Design review of an antibody Fv against a stress-response A/B barrel protein

The binder covered a largely helical surface of the target, a stress-response A/B barrel domain-containing protein from Pseudomonadota. Much of this patch was nonpolar, but it included a glutamate and extended to a loop methionine and a strand tyrosine. All structures were predicted, and every binding outcome was computed from them rather than measured.

Target sequence: MIQHLCLINFKSELDATTQQKVIDAYNKLPELIPGIKSFKCGMDLQLLEGNYHFGIVAEFENEEAFKAYSVHPAQAEVIFPVVGDLMAGYATAQFAL

Starting design: VH: QVQLQESGPGLVKPSETLSLTCTVSGFSIRFHYWHWVRQAPGKGLEWLGVIGYNGMAVYNTPFTSRLTISVDTSKNQFSLKLSSVTAADTAVYYCARLVGSNFAHWGQGTLVTVSS VL: EIVLTQSPDFQSVTPKEKVTITCRASQSIGSYLHWYQQKPDQSPKLLIKHADTLESGIPSRFSGSGSGTDFTLTINSLEAEDAATYYCQQMRSPITTFGQGTKLEIK

The predicted pose of the binder on its target:
């Protein structure tokens, strides 16, 4: 089992409508991409100073499933049209359980 | 306008490594997927592999042991290395950007000949 | 691997004729099927995306149809400049494939 964390910063603060579009776009991925064991995402709650703006937690059966997810055409079809111009940067980690 | 340009040696000896670079201009290489496709003389298009700007690559099955695709965001470039080449690797090599699930943007292509 | 088989491999055609090219997928790809035109010594050019959507700047005489496993590219009233090789391509998953190509020549 591979755990994947992805943290995203946006160029500017997102309004509620845009926040929901980002969440909805990412939540389509489990329906479109096989091999996702679990998938959760959401806007950061701003509980600590300096936090990233958006988080994704996903679980994959193995490295091959994670690699296929990472380059899946659904990323370009569904995510990039919504998030591509909004994104300032990101950070990730993958670890085994 | 997005422009893609392949560069590298046009002649490679058998058993050596073919190296190509795709330079992206008018567009940032970040947040996109970048592909290599080749075409042997008189033959059809053959997909080689993809890399995301984050360095994750997936290769077509016949090439998994010989092919490496890499990205250099500081130069706005991505590259291909194909080891242990033979005459069968003689082809025009194209770089392309994925838009959704299709290739709307292609480089001009560069011919690489594998010959002694 | 999803194999795309085009038909015909080659066709000699007369200007103003209607030309039909088919692409058959070895398994269902929904509408994730795209068509390209390639002229000698040129890069492929996208014509039709998602089976039936005309790319911007492409003449309206080109159209596409189909879903699942059977797809068609149609040229209504062929022009001399349409002499080229045509490819279908699918990317339902990270592994993409191309059809073997269909060459159209003008009589």
């Amino acid at each position: 089992m591979i755990q994947h964390l992805c943290l995203i910063n946006f160029k500017s603060e997102l309004d509620a409508t845009t926040q929901q579009k980002v969440i909805d776009a990412y939540n389509k991925l489990p329906e479109l991409i096989p091999g996702i064991k679990s998938f959760k995402c959401g806007m950061d709650l701003q509980l600590l100073e300096g936090n990233y703006h958006f988080g994704i937690v996903a679980e994959f059966e193995n490295e091959e499933a994670f690699k296929a997810y990472s380059v899946h055409p659904a990323q370009a079809e569904v995510i990039f049209p919504v998030v591509g111009d909004l994104m300032a940067g990101y950070a990730t980690a993958q670890f085994a359980l | 306008q997005v422009q893609l340009q392949e560069s590298g040696p046009g002649l490679v000896k058998p058993s050596e490594t073919l190296s190509l670079t795709c330079t992206v201009s008018g567009f940032s290489i970040r947040f996109h997927y970048w592909h290599w496709v080749r075409q042997a003389p008189g033959k059809g298009l053959e997909w080689l592999g993809v890399i995301g700007y984050n360095g994750m690559a997936v290769y077509n099955t016949p090439f998994t042991s010989r092919l490496t695709i890499s990205v250099d965001t500081s130069k706005n470039q991505f590259s291909l290395k194909l080891s242990s080449v033979t005459a069968a690797d003689t082809a025009v090599y194209y770089c392309a950007r994925l838009v959704g699930s299709n290739f709307a943007h292609w480089g001009q292509g560069t011919l690489v000949t594998v010959s002694s | 691997e999803i194999v795309l088989t085009q038909s015909p491999d080659f066709q000699s055609v007369t200007p103003k004729e209607k030309v039909t090219i088919t692409c058959r997928a070895s398994q269902s790809i929904g509408s994730y099927l795209h068509w390209y035109q390639q002229k000698p010594d040129q890069s492929p050019k996208l014509l039709i995306k998602h089976a039936d959507t005309l790319e911007s700047g492409i003449p309206s005489r080109f159209s596409g149809s189909g879903s699942g496993t059977d797809f068609t590219l149609t040229i209504n009233s062929l022009e001399a400049e349409d002499a080229a090789t045509y490819y279908c391509q699918q990317m339902r998953s990270p592994i993409t494939t191309f059809g073997q190509g269909t060459k159209l020549e003008i009589k």

HC and LC mark the binder's heavy and light chains, numbered sequentially rather than by an antibody scheme. Each variant was built on and compared with the current lead, initially the starting design.

1. HC F31L, HC V50L and LC R92L changed residues that respectively lay against target M87, lay against V71, and grazed H72 and P73. Predicted binding was greatly reduced. No reliable pose emerged to show which mutation was responsible, and the starting design stayed.

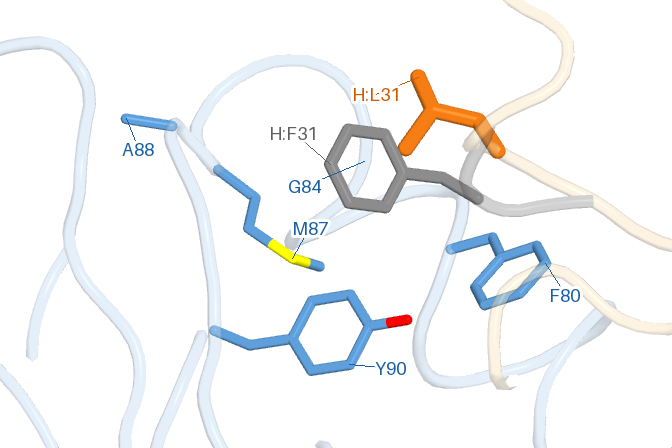
HC F31L is shown with the old side chain in gray, the new one in orange, and target residues including F80, M87 and Y90 in blue. Each close-up shows one of several predicted models, with close polar atoms joined by dashes; the discussion ignores those that don't recur across predictions.

2. HC S101K and LC H50R replaced hydrogen-bond partners of target E77, while LC P94K replaced a proline resting on target A68, V71, H72 and P73. The set was predicted to impair binding severely and was dropped. The binder could not be placed with confidence. Positive charges might seem suited to a glutamate, but these long side chains may not have fitted.

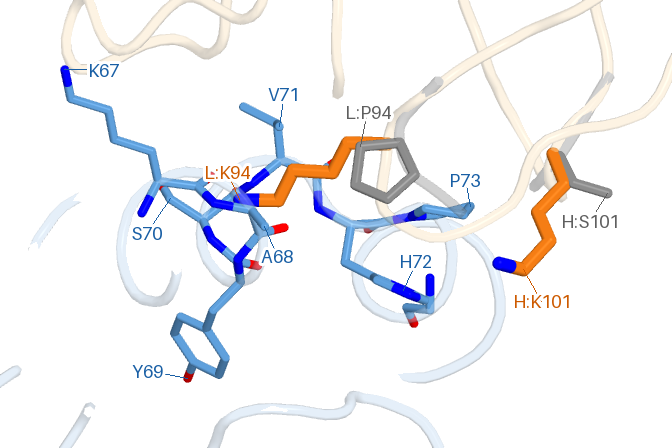
LC P94K and HC S101K are laid onto the earlier design's pose beside target residues K67 through A74.

3. HC M56V shortened a side chain that reached target F66, K67, S70 and V71. Predicted binding improved, making this the current lead. Valine kept K67, S70 and V71 but gave up F66, and HC L98 lost contact with target A76. The contacts alone did not explain the gain, although a less flexible side chain may have been easier to settle against the helix.

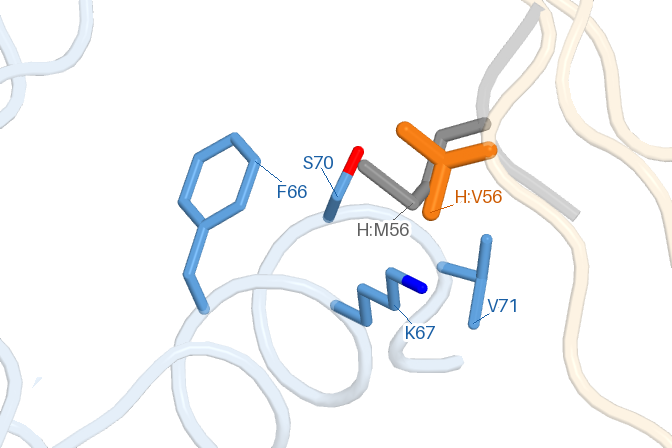
HC M56V is shown beside target F66, K67, S70 and V71.

4. HC Y33F, HC V58L and LC M91G came together. The tyrosine had hydrogen-bonded to the backbone of target S70 and covered S70, V71, Q75, A76 and F80. The valine had touched target K67 and V71, and the methionine P73. The combination was expected to help, and all three mutations were carried forward. HC F33 kept the ring's packing without the hydrogen bond, HC L58 added target A68, and LC G91 only grazed target P73, which HC L98 now met. Repacking around that proline may have contributed, but no mutation could be credited alone.

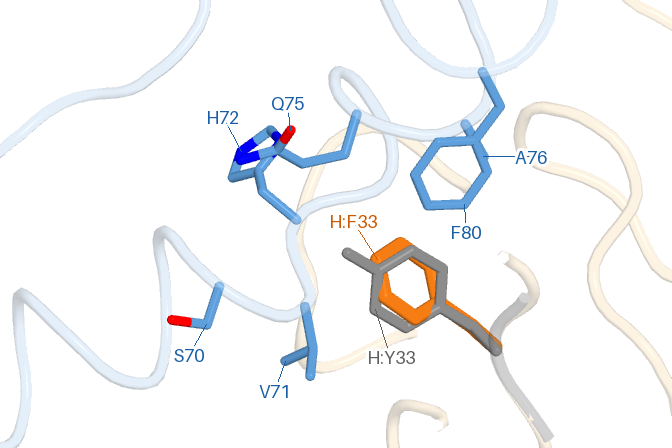
HC Y33F is shown among target S70, V71, Q75, A76 and F80.

5. HC Y53F removed the hydroxyl from a ring lying against target Y90. Predicted binding was essentially unchanged, so the tyrosine stayed. Phenylalanine made the same contact, suggesting that the hydroxyl contributed little.

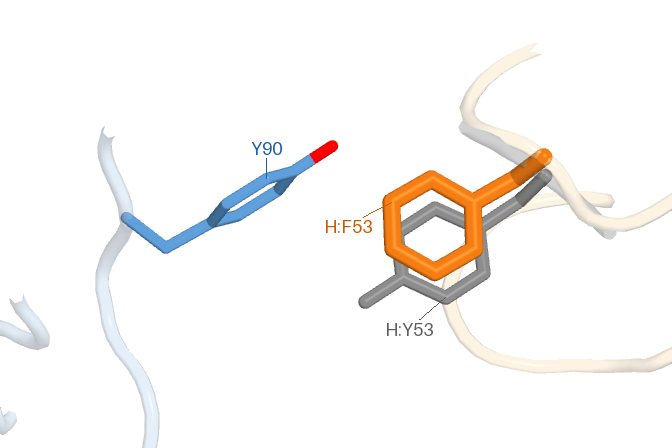
HC Y53F is shown next to target Y90.

6. HC R30K, HC F33V and HC S101D altered, respectively, a marginal contact with target A88, the ring spanning the patch from S70 to F80, and the serine hydrogen-bonded to E77. Predicted binding fell sharply, and the variant was discarded. No dependable pose was obtained. Losing the ring and placing a carboxylate near a glutamate were both plausible causes.

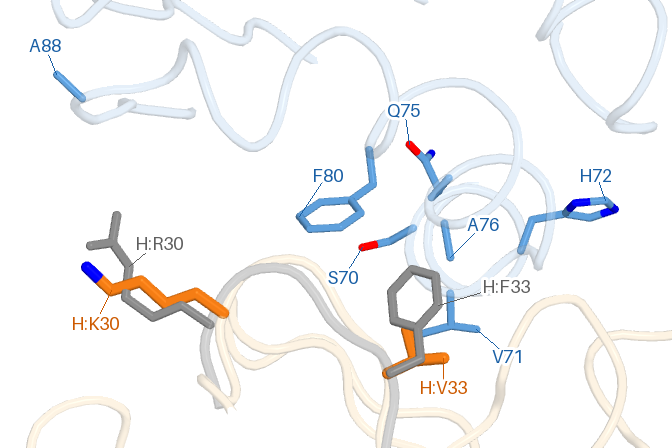
HC F33V and HC R30K are shown with target S70, V71, Q75, F80 and A88.

7. HC F33T alone replaced the ring covering target S70, V71, Q75, A76 and F80. It was expected to hurt badly and was not kept. Threonine reached only V71. HC F31 gained contact with target F80 and HC N54 hydrogen-bonded to target S70, but these did not compensate. A small polar side chain probably could not cover so broad a patch.

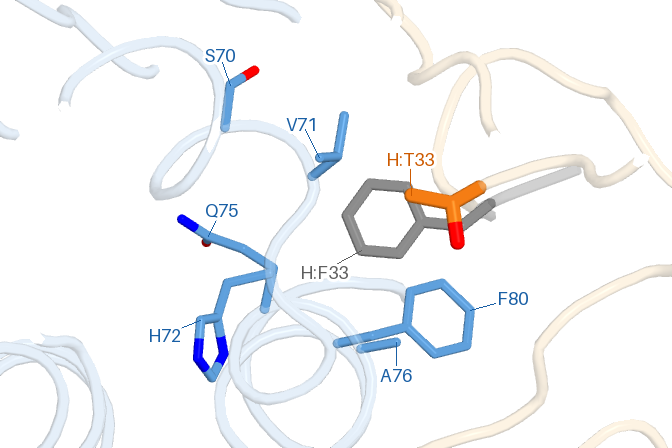
HC F33T is shown facing target S70, V71, Q75, A76 and F80.

8. HC F33V changed the same ring, HC V56L enlarged the residue on target K67, S70 and V71, and LC G91E replaced the glycine skimming target P73. Together they were predicted to impair binding greatly, and the current lead stood. The pose was uncertain. Loss of the ring may have sufficed, as in variant 7, though the added bulk and charge could also have mattered.

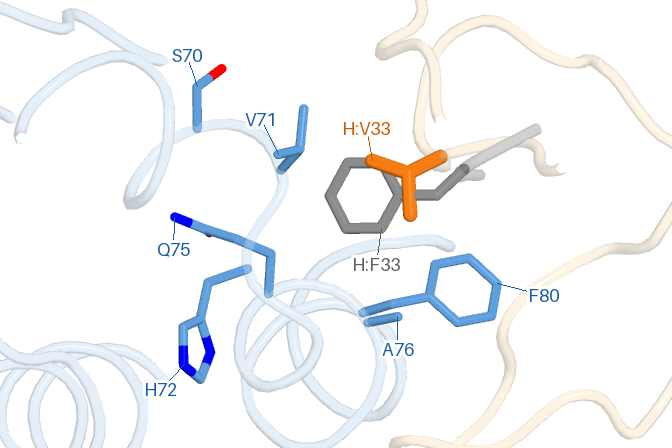
HC F33V is shown near target S70, V71, Q75, A76 and F80.

9. LC G91V added a branched side chain where glycine had just brushed target P73. Predicted binding was much reduced, so glycine was retained. Valine still only brushed P73, while HC S101 lost its backbone hydrogen bond and packing with target E77, and LC Y32 also lost contact with E77. The original methionine had allowed those contacts, so branching close to the backbone, more than size alone, may have disturbed the neighboring loops.

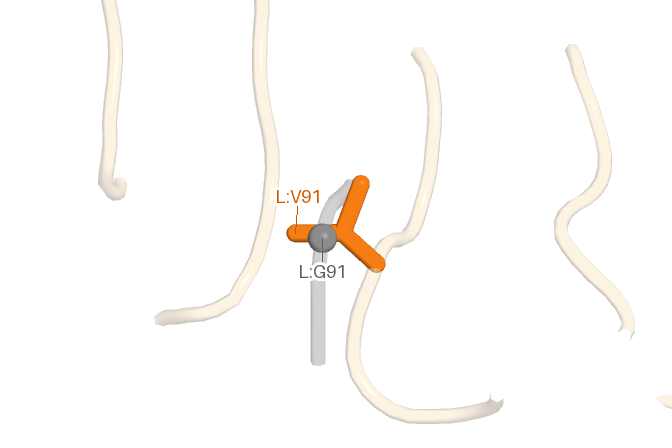
LC G91V is shown with no target residue close enough to be drawn.

10. HC R30K changed an arginine that grazed target A88, and HC A104G an alanine with no persistent target contact. Predicted binding stayed about the same, and neither mutation was adopted. Neither new residue held a contact with the target, consistent with peripheral roles.

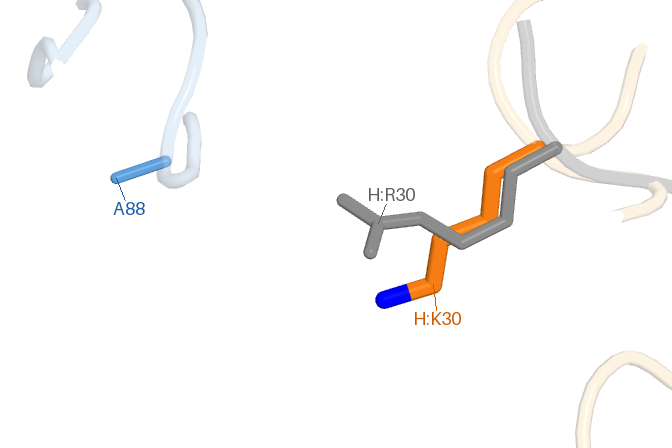
HC R30K is shown near target A88.

11. HC S101D replaced the serine bonded to target E77, and LC P94R the proline against target A68, V71, H72 and P73. The pair was expected to hurt severely and was set aside. Without a trustworthy pose, repulsion from E77 and crowding by the arginine remained only possible explanations.

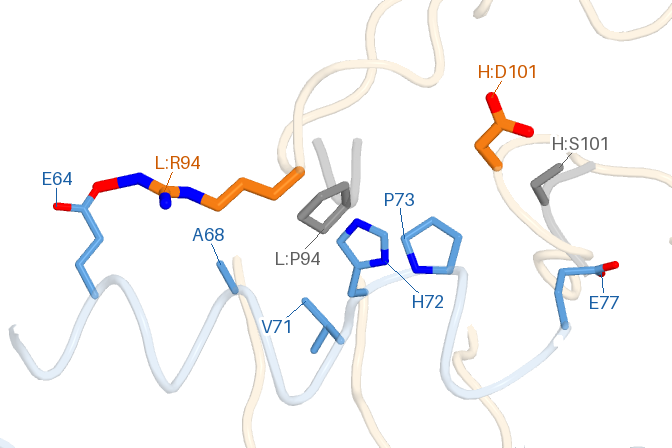
LC P94R and HC S101D are shown with target A68, V71, H72, P73 and E77.

12. HC N54Q lengthened a residue that scarcely reached target Y90, and LC T96L replaced one with no stable target contact. This variant was predicted to improve binding and became the current lead. Glutamine packed against Y90 and leucine lightly touched target P73, while LC P94 lost contact with target V71. The longer amide's reach or the added nonpolar bulk could have helped, but their effects were not separated.

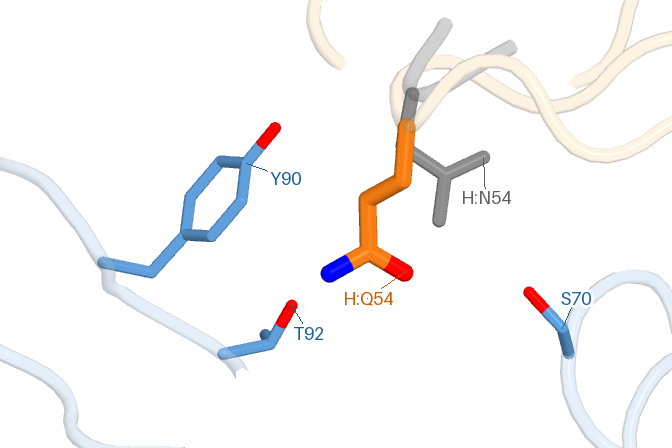
HC N54Q is shown beside target S70, Y90 and T92.

13. HC V56T introduced a hydroxyl at the position touching target K67, S70 and V71, and HC S101Y replaced the serine engaging target E77. Predicted binding dropped steeply, and neither was kept. Threonine preserved the valine's contacts, but tyrosine lay against target P73 instead of E77, and LC Y32 and LC H50 lost E77 too. The bulky ring probably broke up this polar network, although a cost from threonine could not be excluded.

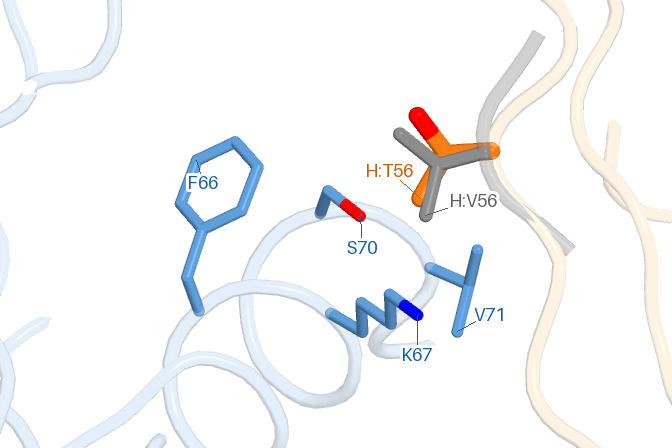
HC V56T is shown against target F66, K67, S70 and V71.

14. HC Y53W enlarged the ring on target Y90, and LC G91F replaced the glycine at the edge of target P73. Predicted binding was reduced, leaving the current lead in place. The new rings packed against Y90 and P73 respectively, LC R92 reached target P34, and LC P94 regained target V71. However, target E77 lost its hydrogen bonds to HC S101 and its contact with LC Y32. That loss, resembling variant 9, apparently outweighed the extra packing.

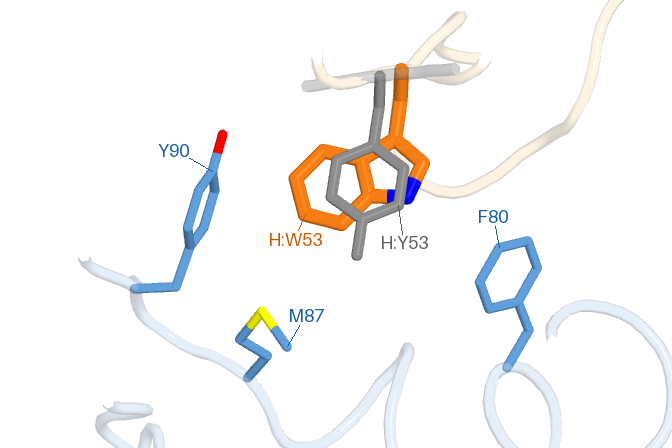
HC Y53W is shown with target F80, M87 and Y90.

15. HC Q54D, HC A57S and LC P94A changed residues that respectively rested on target Y90, grazed K67, and contacted A68, H72 and P73. The set was expected to make little difference and was not adopted. Aspartate only skimmed S70 and Y90, serine still grazed K67, and alanine kept A68 and H72. HC F33 lost target S70, while HC L58 gained packing with target A68 and LC R92 with target L32. These shifts may have offset one another.

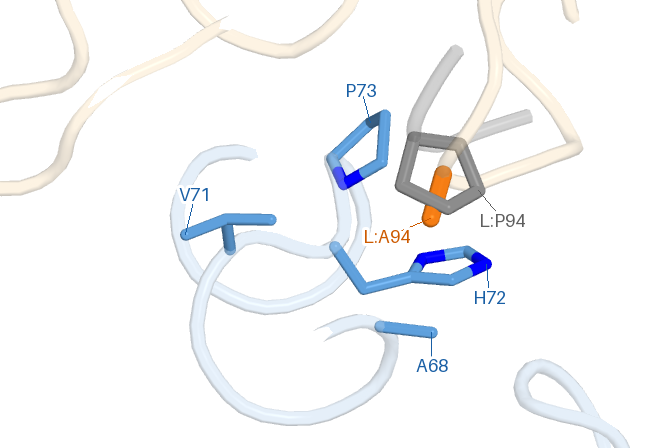
LC P94A is shown beside target A68, V71, H72 and P73.

16. HC G52A added a methyl group where glycine lightly touched target V71, and HC Y53F altered the ring against target Y90. Predicted binding was effectively unchanged, and the current lead was retained. Both contacts persisted, suggesting room for the methyl group and little need for the hydroxyl.

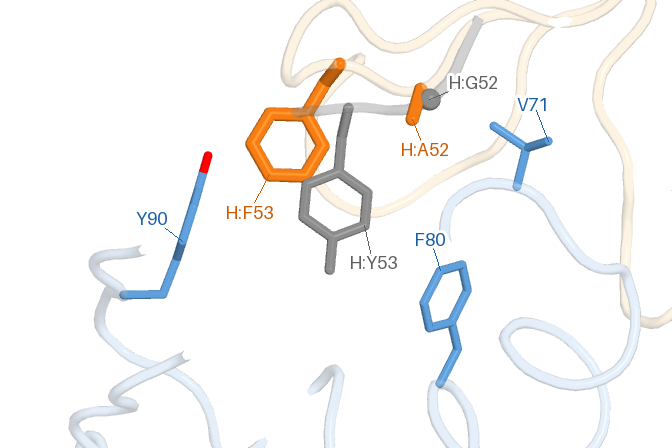
HC Y53F and HC G52A are shown with target V71, F80 and Y90.

The best design was variant 12, carrying HC Y33F, N54Q, M56V and V58L with LC M91G and T96L. Its predicted binding was far better than that of the starting design, and its interface was modelled with confidence.

Final design: VH: QVQLQESGPGLVKPSETLSLTCTVSGFSIRFHFWHWVRQAPGKGLEWLGVIGYQGVALYNTPFTSRLTISVDTSKNQFSLKLSSVTAADTAVYYCARLVGSNFAHWGQGTLVTVSS VL: EIVLTQSPDFQSVTPKEKVTITCRASQSIGSYLHWYQQKPDQSPKLLIKHADTLESGIPSRFSGSGSGTDFTLTINSLEAEDAATYYCQQGRSPILTFGQGTKLEIK

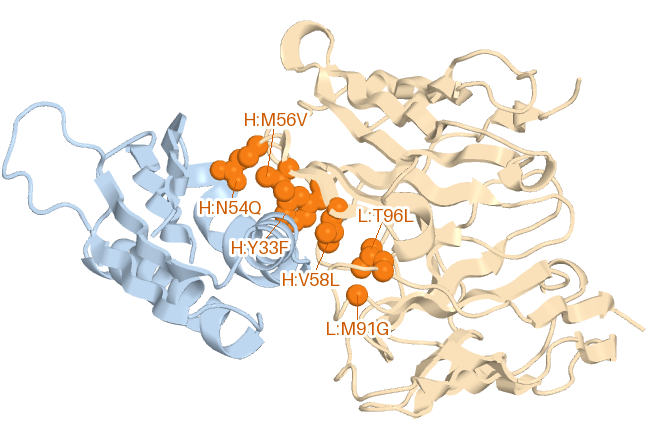
The final complex is shown with the target in pale blue, the binder in pale orange, and side chains that differ from the start as orange spheres.

Overall, the predictions favored an aromatic ring at HC 33 across target S70, V71, Q75, A76 and F80, with aliphatic residues at HC 50, 56 and 58 around target V71. Valine was preferred to methionine at HC 56. They also favored an intact network around target E77, with hydrogen bonds from HC S101 and LC H50 and packing from LC Y32. Glycine at LC 91 preserved that network while HC L98 covered target P73. Target Y90 accepted tyrosine or phenylalanine at HC 53, accompanied in the best design by HC Q54, and proline or alanine suited LC 94. The clearest changes to avoid were threonine at HC 33 and valine at LC 91, each predicted to be very harmful alone. Charged or bulky residues at HC 101 and long basic ones at LC 94 were also disfavored, although they appeared only alongside other mutations.